Designing a nanobody against a Bacillales glyoxalase superfamily protein

How does a binder fit a surface where aromatic rings lie among charged groups? On this glyoxalase superfamily protein from Bacillales, the site spans strands and loops that mix tryptophan, tyrosine and histidine with acidic and basic side chains. A nanobody must cover nonpolar surface while leaving partners for any polar groups it buries. Every structure and outcome here is computed, and none comes from a binding measurement.

Target sequence: MAQFEIAGTTPILRMYDEEATKQFYTEFLEFRMDWEHRYEPDLPLYMQVSSGGCILHLSGHFGDGTPGTAVRIGVRNTEAFHDMLAAKRYKHARPGYNREERSVTLHDPSGNLLRFYEEIES

Starting nanobody: QVQLQESGGGLVQPGGSLRLSCAASGSSVFFPYAGWYRQTPGNQRELVATISYNGYTNYADSLKGRFTISRENAENTVYLQMNSLKPEDTAIYYCKYDALLGRGIFATYWGQGTQVTVSS

Computed backbone of the complex, before any changes:
């Protein structure tokens, strides 16, 4: 019997403002911009950002992603992650840290909800 | 239709160098990733290196420092510079391109393979 393995997931999130989204993910969150593409010169942007094992797609295309979509993102040492964010003078309000949950919750510029939670090392 | 042309393989002595290249031609398809894999008889293909369109690289741990991947986006060509070659590097080397066909839709193209033989 053939075996299979589900190897991961890549969320596709809706993007309304390309510049604001690039600044949020790369400058604020310090994610890596892996690539970006327009299928035709006048079509919306589609791009990939990543940090460690977290890979996200961001799509300007109508029909990709639902407004208000939430993703949970595991972080080893969420307090250090929050400290990095809090030290920045980004144009959005400084994010709060939930000490009880050990988490940081952010909205990106397009209204997607990012819930950064403490991942226990196995 | 995407067509891949590999070149640069051959016979080389231990400690020598080779540069592999793989050009992708055909339609105006976007390739977010390109890479090199290798395979010995009776074994699975193993990763050698990948490179993203923006130049981010990933190497198999055992090969760091000896092999360098690069790409020329204007010509859709990926290169593998292999230095300090050892007999255990003998394998068929395959280039791989990942094309973005639609939003979240990828297709993989493999080259036919080029033989690299490291022998005294």
């Amino acid at each position: 019997m053939a075996q299979f393995e589900i190897a991961g997931t890549t969320p596709i999130l809706r993007m309304y403002d390309e510049e604001a989204t690039k600044q949020f993910y790369t400058e604020f969150l310090e994610f890596r911009m892996d690539w970006e593409h327009r299928y035709e010169p006048d079509l919306p942007l589609y791009m990939q950002v990543s940090s460690g094992g977290c890979i996200l797609h961001l799509s300007g295309h109508f029909g990709d992603g639902t407004p208000g979509t939430a993703v949970r993102i595991g972080v080893r040492n969420t307090e250090a992650f929050h400290d990095m964010l809090a030290a920045k003078r980004y144009k959005h309000a400084r994010p709060g840290y939930n000490r009880e949950e050990r988490s940081v919750t952010l909205h990106d510029p397009s209204g997607n909800l990012l819930r950064f939670y403490e991942e226990i090392e196995s | 239709q995407v067509q891949l042309q590999e070149s640069g393989g051959g016979l080389v002595q231990p400690g020598g160098s080779l540069r592999l290249s793989c050009a992708a031609s055909g339609s105006s398809v976007f390739f977010p990733y390109a890479g090199w894999y290798r395979q010995t008889p009776g074994n699975q293909r193993e990763l050698v290196a990948t490179i993203s369109y923006n130049g981010y690289t990933n190497y198999a741990d055992s090969l760091k420092g000896r092999f360098t991947i690069s790409r020329e986006n204007a010509e859709n060509t990926v290169y593998l510079q292999m230095n300090s070659l050892k007999p255990e590097d003998t394998a068929i080397y395959y280039c791989k391109y990942d094309a973005l066909l639609g939003r979240g839709i990828f297709a993989t193209y493999w080259g036919q393979g080029t033989q690299v033989t490291v022998s005294s």

Numbering runs sequentially along each chain and follows no antibody scheme. Swaps are always in the nanobody, whose binding loops are CDR1, CDR2 and CDR3. Each mutant is made from and compared with the parent sequence, meaning the best design so far.

1. What happens when Phe30 in CDR1 is swapped to Ile? Prediction: The swap destabilizes the complex. Phe30 rests against target Trp35 and His37, whereas the mutant has no reliable modelled position on the target. Ile is hydrophobic too, but probably cannot replace a flat ring against these aromatic side chains.

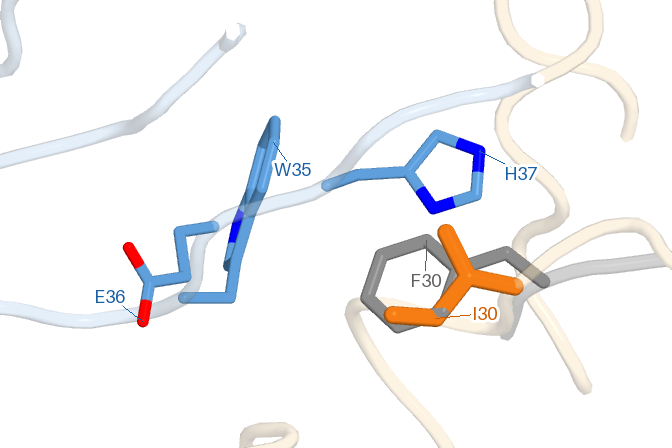
Phe30 to Ile near Trp35, Glu36 and His37, with the old side chain gray, the new one orange and target residues blue, as in all close-ups. Only one of the repeated predictions is pictured each time, with dashes for its possible hydrogen bonds; some don't hold up in repeat predictions, and the text doesn't count them.

2. How does Ser52 to Ala in CDR2 fare? Prediction: The complex is less stable. Ser52 hydrogen-bonds to the backbone of target Asp34, and Ala has no hydroxyl to do so. Losing that bond may explain why the mutant finds no convincing binding arrangement.

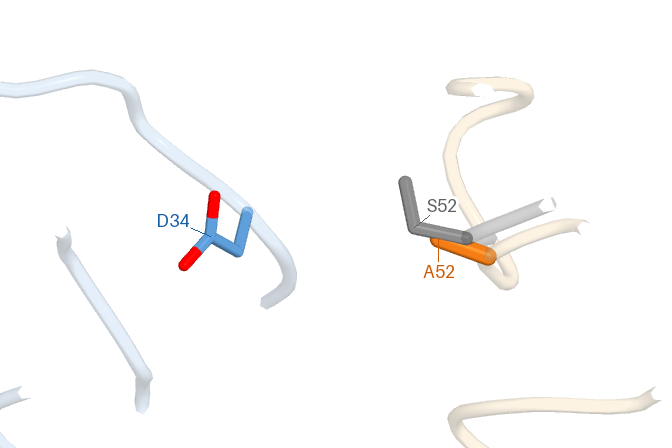
Ser52 to Ala beside target Asp34.

3. What follows from Leu100 to Val in CDR3? Prediction: This mutant destabilizes the complex. Leu100 nestles against target Trp35, His37 and Tyr46. The mutant cannot be placed with confidence, plausibly because the shorter Val falls short of those rings.

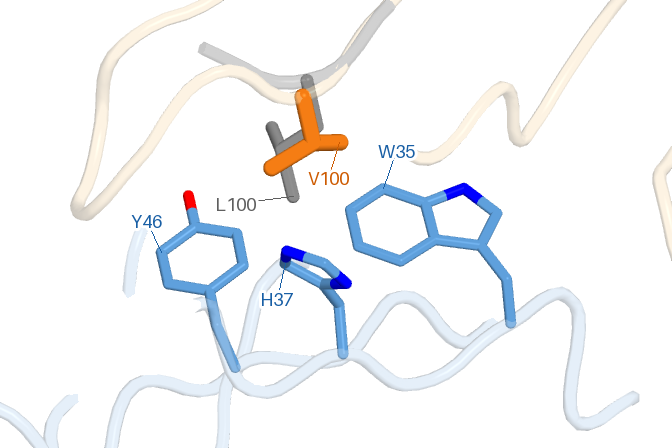
Leu100 to Val with target Trp35, His37 and Tyr46.

4. What does Ser52 to His do in CDR2? Prediction: Stability falls. His can form hydrogen bonds, but its bulky ring is unlikely to reach the target's Asp34 backbone in the way the small Ser hydroxyl does. The mutant's placement is uncertain, so crowding remains an inference.

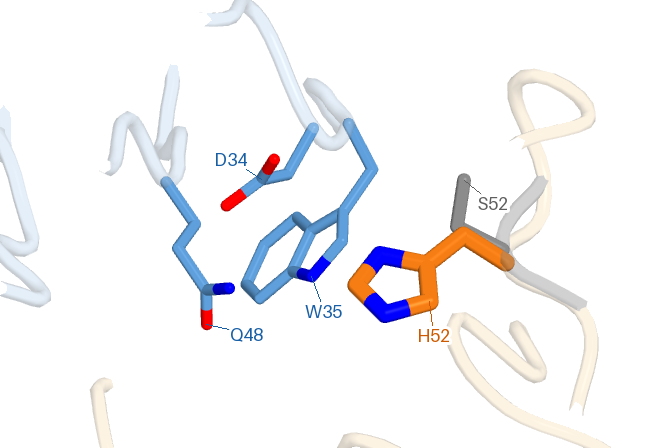
Ser52 to His near target Asp34, Trp35 and Gln48.

5. What if Phe30 to Arg in CDR1 is paired with Leu101 to Phe in CDR3? Prediction: The pair destabilizes the complex, and no dependable arrangement emerges. Arg puts a flexible, charged chain where a ring meets target Trp35 and His37, while Leu101 only grazes target Tyr39 in the parent sequence. Position 30 is the likelier culprit, but the effects cannot be separated.

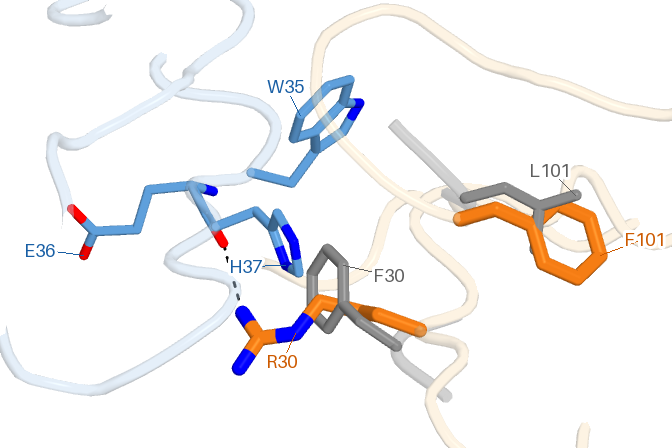
Phe30 to Arg and Leu101 to Phe, with target Trp35, Glu36 and His37.

6. How does the complex respond to Phe30 to Leu in CDR1? Prediction: It is destabilized. Leu branches differently from Ile, yet it also leaves the binding geometry unresolved. Together these mutants suggest that target Trp35 and His37 favor an aromatic face here over a merely greasy one.

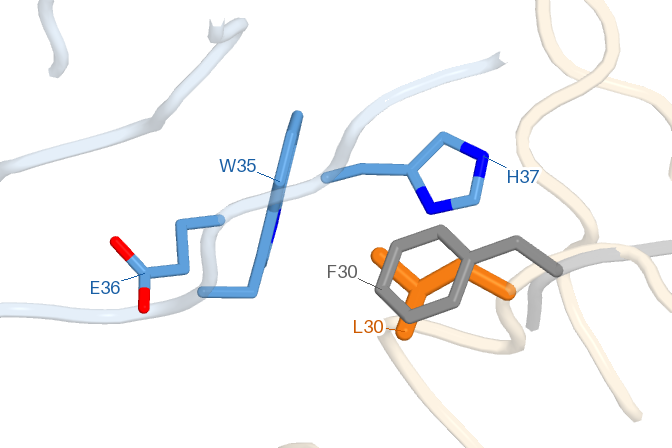
Phe30 to Leu near target Trp35, Glu36 and His37.

7. What comes of Leu101 to Pro in CDR3? Prediction: A less stable complex results, with no trustworthy placement. The faint contact between Leu101 and target Tyr39 hardly explains this. Pro restricts the backbone and removes its amide hydrogen, so it may distort the loop that carries Leu100 and Arg103.

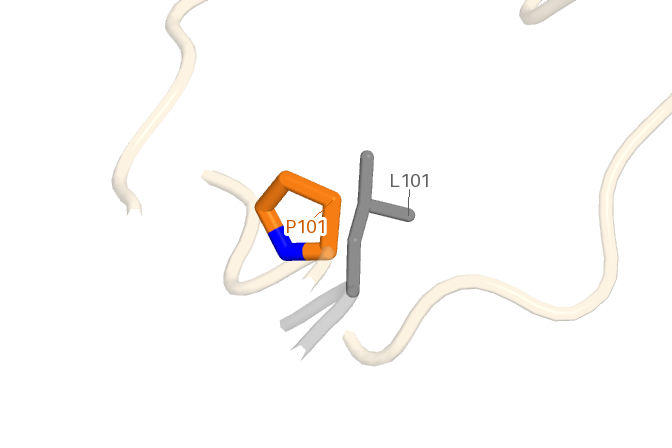
Leu101 to Pro, with no target residue close enough to be drawn.

8. What is the effect of Asn54 to Leu in CDR2 together with Phe106 to Glu in CDR3? Prediction: The two swaps destabilize the complex. In the parent sequence, Asn54 hydrogen-bonds to the backbone of target Met33 and leans on Asp34, while Phe106 lies against target Trp35 and His57. Leu lacks the bonding amide, and Glu replaces a ring with a charge. Either could account for the mutant's uncertain position.

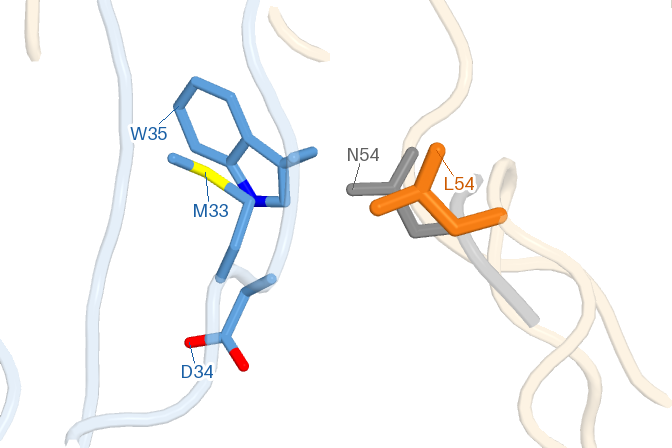
Asn54 to Leu beside target Met33, Asp34 and Trp35.

9. How do Tyr33 to Lys in CDR1 and Tyr56 to Ala in CDR2 fare together? Prediction: The complex loses stability and has no well-defined geometry. Tyr33 contacts target Trp35 and hydrogen-bonds to Gln48, while Tyr56 covers target Arg32 and Asp34. Lys brings a charge near Trp35 and Ala removes most of a contact surface, but this mutant cannot show which matters.

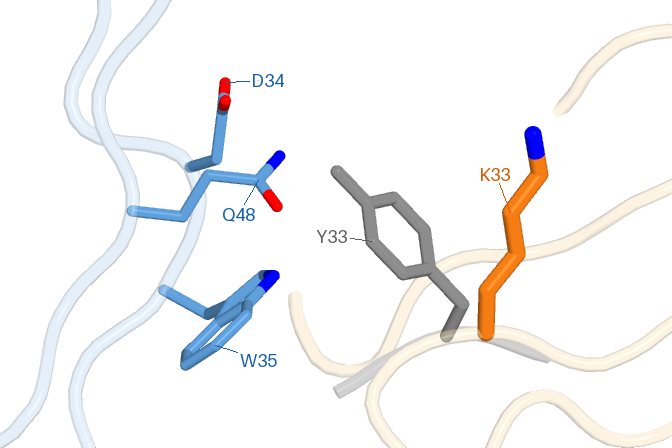
Tyr33 to Lys near target Asp34, Trp35 and Gln48.

10. What happens with Phe30 to Ile in CDR1 plus Leu100 to Ser in CDR3? Prediction: This combination destabilizes the complex. Both original side chains touch target Trp35 and His37, with Leu100 also reaching Tyr46, and the mutant cannot be positioned reliably. Ser probably covers these rings poorly, but the Ile swap is unfavorable by itself, so the share due to Ser is unknown.

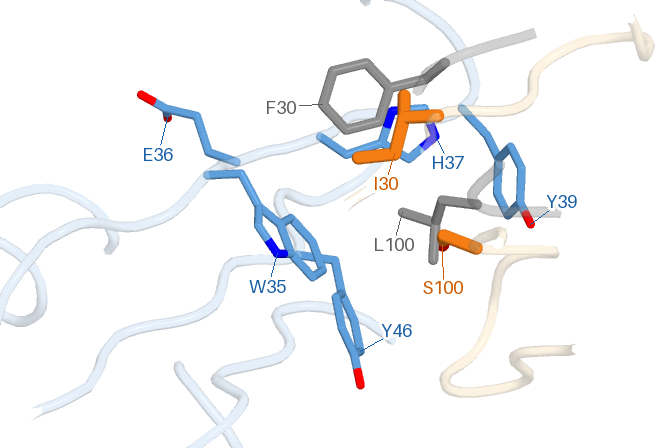
Leu100 to Ser and Phe30 to Ile, with target Trp35, His37, Tyr39 and Tyr46.

11. What does Asn54 to Phe do in CDR2? Prediction: The mutant forms a less stable complex. Phe, like Leu, cannot reproduce the Asn hydrogen bond to the target's Met33 backbone, and it sets a nonpolar group beside acidic Asp34. No credible arrangement is found, which suggests that this spot needs a polar side chain.

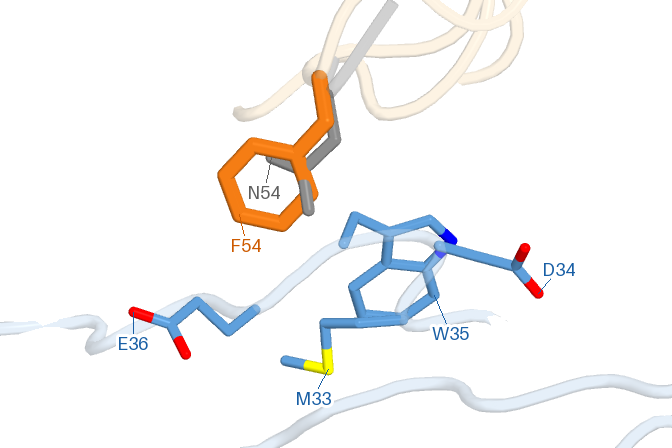
Asn54 to Phe near target Met33, Asp34, Trp35 and Glu36.

12. What follows from Ser52 to Thr in CDR2? Prediction: The swap stabilizes the complex. Thr keeps the hydrogen bond to the backbone of target Asp34 and also fits snugly against that residue, while the binder's Tyr56 gains contact with target Met33. Unlike Ala or His, Thr retains a hydroxyl close to the main chain, and its extra methyl probably improves the fit. This mutant becomes the parent sequence.

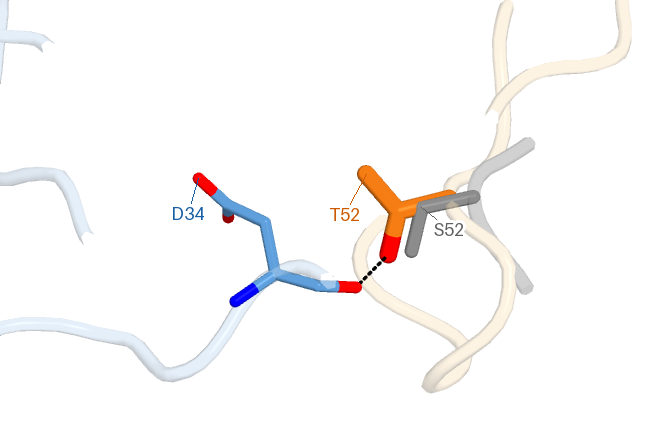
Ser52 to Thr beside target Asp34.

13. What if CDR1 takes both Val29 to Leu and Tyr33 to Leu? Prediction: The complex gains stability. Position 29 has no lasting target contact before or after, and Leu33 gives up the Tyr contact with target Trp35 and the hydrogen bond to Gln48. The contacts do not explain the gain, and neither swap can be credited alone, but Tyr33 is evidently dispensable in this setting. Both swaps enter the parent sequence.

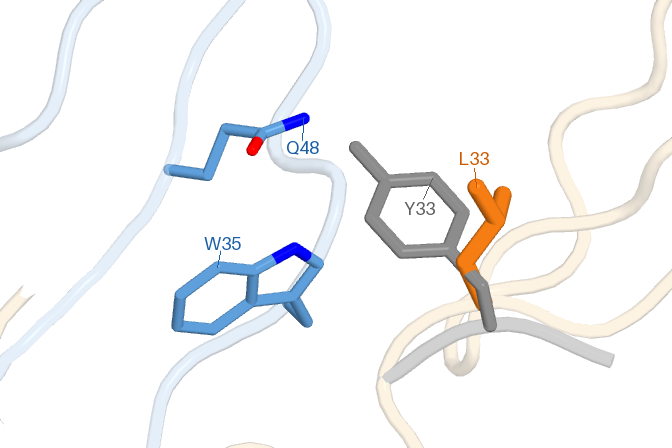
Tyr33 to Leu near target Trp35 and Gln48.

14. How does Gly104 to Ser in CDR3 fare? Prediction: It destabilizes the complex. The Gly104 backbone hydrogen-bonds to target Tyr46, whereas Ser loses that bond and only brushes target Ile12 and Tyr46. Gly allows backbone angles and close approaches that other residues resist, so even a small side chain may shift the loop.

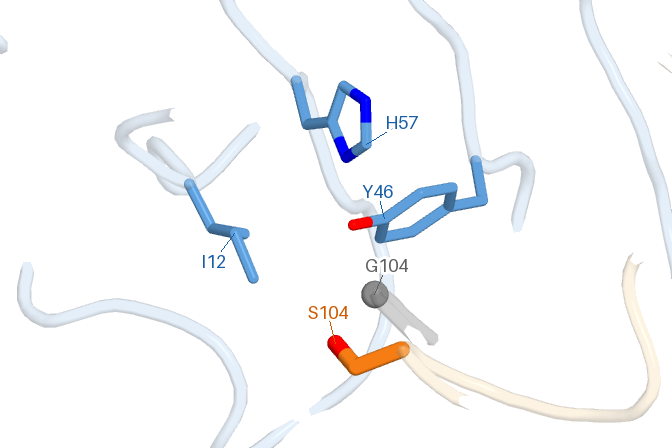
Gly104 to Ser with target Ile12, Tyr46 and His57.

15. What is the effect of Arg103 to His in CDR3? Prediction: Stability is essentially unchanged. Both side chains lie against target Tyr39, Tyr46, His61 and Asp64. His gives up the salt bridge to Asp64 and a backbone hydrogen bond to Tyr39, but hydrogen-bonds to His61 and Asp64, which appears to be an even trade. The parent sequence keeps Arg.

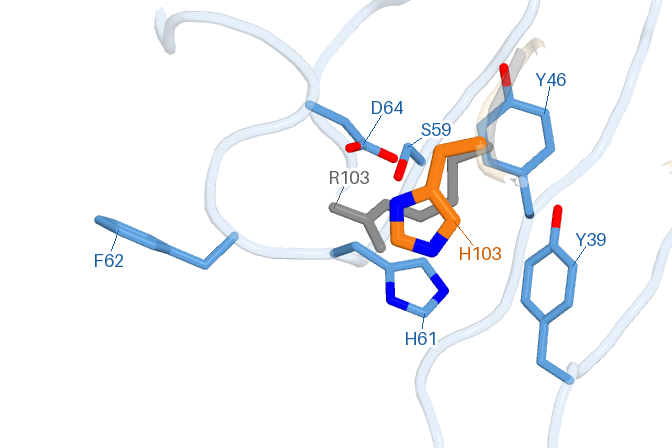
Arg103 to His among target Tyr39, Tyr46, His61 and Asp64.

16. What comes of Leu33 to Thr in CDR1? Prediction: This swap stabilizes the complex. Leu33 has no persistent target contact, and Thr touches target Trp35 only lightly, too little to explain much. A smaller, more polar residue may suit the loop's shape or its exposure to water. Thr33 is carried forward.

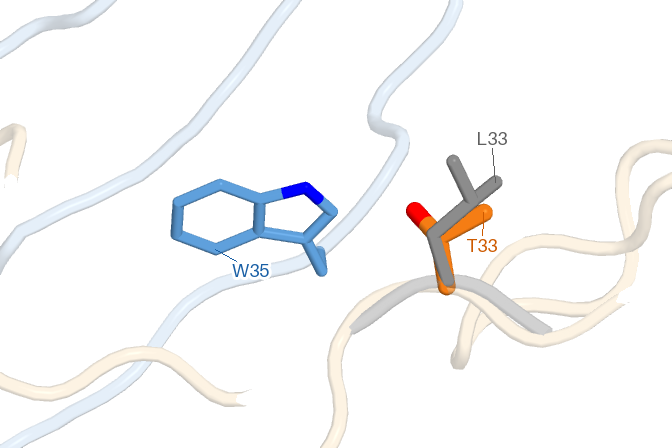
Leu33 to Thr near target Trp35.

17. What does Leu100 to His do in CDR3? Prediction: The complex becomes more stable. In the current parent sequence, Leu100 meets target Trp35, His37 and Tyr39. His lies against Trp35, His37 and Tyr46 and hydrogen-bonds to His37. The binder's Gly102 and Arg103 lose backbone hydrogen bonds to Tyr39, and Arg103 loses contact with Tyr46. A ring with more reach than Val and a polar edge that Leu lacks seems to outweigh those losses. His100 joins the parent sequence.

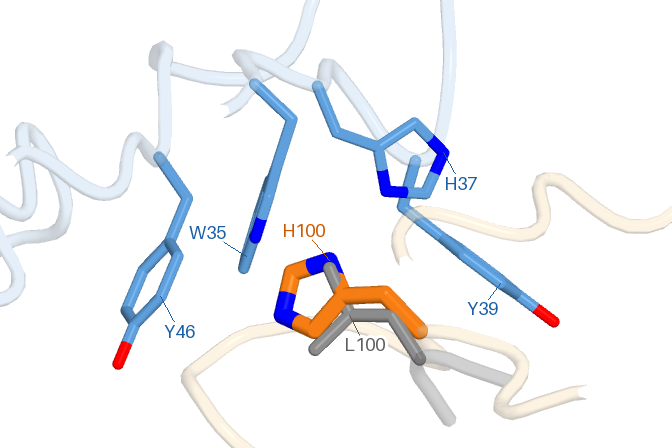
Leu100 to His with target Trp35, His37, Tyr39 and Tyr46.

18. How does the complex respond to Phe106 to Tyr in CDR3? Prediction: It is strongly destabilized. Tyr stays against target His57 and hydrogen-bonds to it and to Gln48, but loses the Phe contact with Trp35. The binder's His100 leaves target His37 and hydrogen-bonds to Tyr39, Arg103 loses contact with target His61, and the Gly104 backbone bonds to target Tyr46 again. Accommodating the hydroxyl seems to pull CDR3 out of its favorable fit, at a cost the new bonds do not repay.

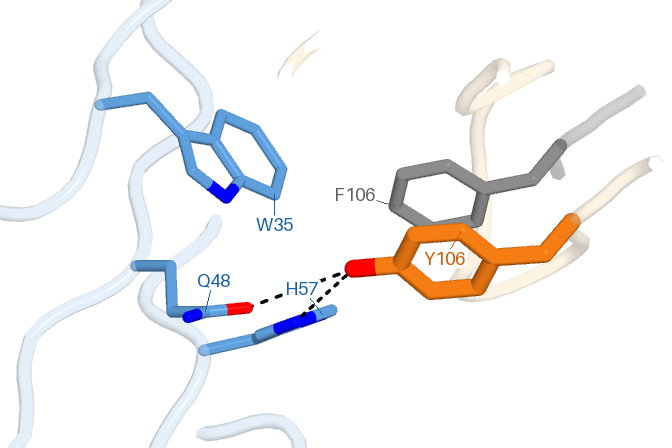
Phe106 to Tyr near target Trp35, Gln48 and His57.

The best design overall is mutant 17, which carries Val29 to Leu, Tyr33 to Thr, Ser52 to Thr and Leu100 to His. It is predicted to form a far more stable complex than the starting nanobody, and its interface is modelled with confidence.

Final nanobody: QVQLQESGGGLVQPGGSLRLSCAASGSSLFFPTAGWYRQTPGNQRELVATITYNGYTNYADSLKGRFTISRENAENTVYLQMNSLKPEDTAIYYCKYDAHLGRGIFATYWGQGTQVTVSS

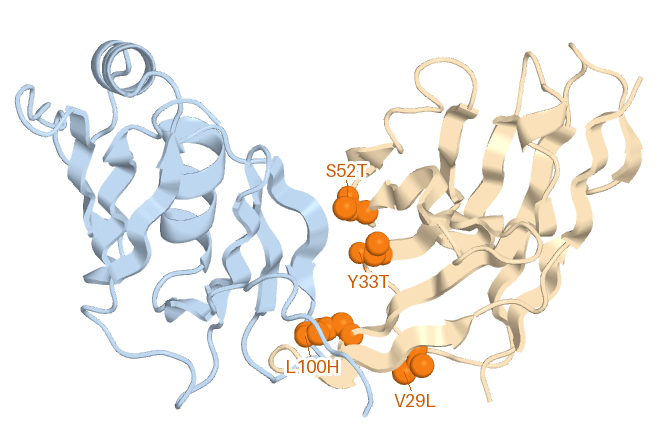
The whole final complex, with the target pale blue, the binder pale orange and the side chains that differ from the start as orange spheres.

The predictions favor a binder that surrounds target Trp35, here with Phe30, Pro32, His100 and Phe106. Position 30 prefers an aromatic ring to Ile or Leu, and position 100 does best with a ring that also hydrogen-bonds to target His37. Position 106, between target Trp35 and His57, favors Phe without an added hydroxyl.

Along the target's Met33 and Asp34 backbone, the predictions favor compact hydrogen-bonding side chains, Thr52 and Asn54, with Tyr56 covering target Arg32 and Met33. Near target His61 and Asp64, position 103 accepts either Arg or His. Position 33 contributes little direct contact and does better as Thr than as Leu.

The swaps to avoid, on these predictions, are those that remove the ring at 30, shorten the side chain at 100, strip the hydrogen-bonding groups from 52 or 54, or crowd 52. The CDR3 backbone also appears sensitive, so Pro at 101 and the loss of Gly104 are disfavored. Extra hydrogen bonds seem to help only when the fit around target Trp35 and His37 is preserved.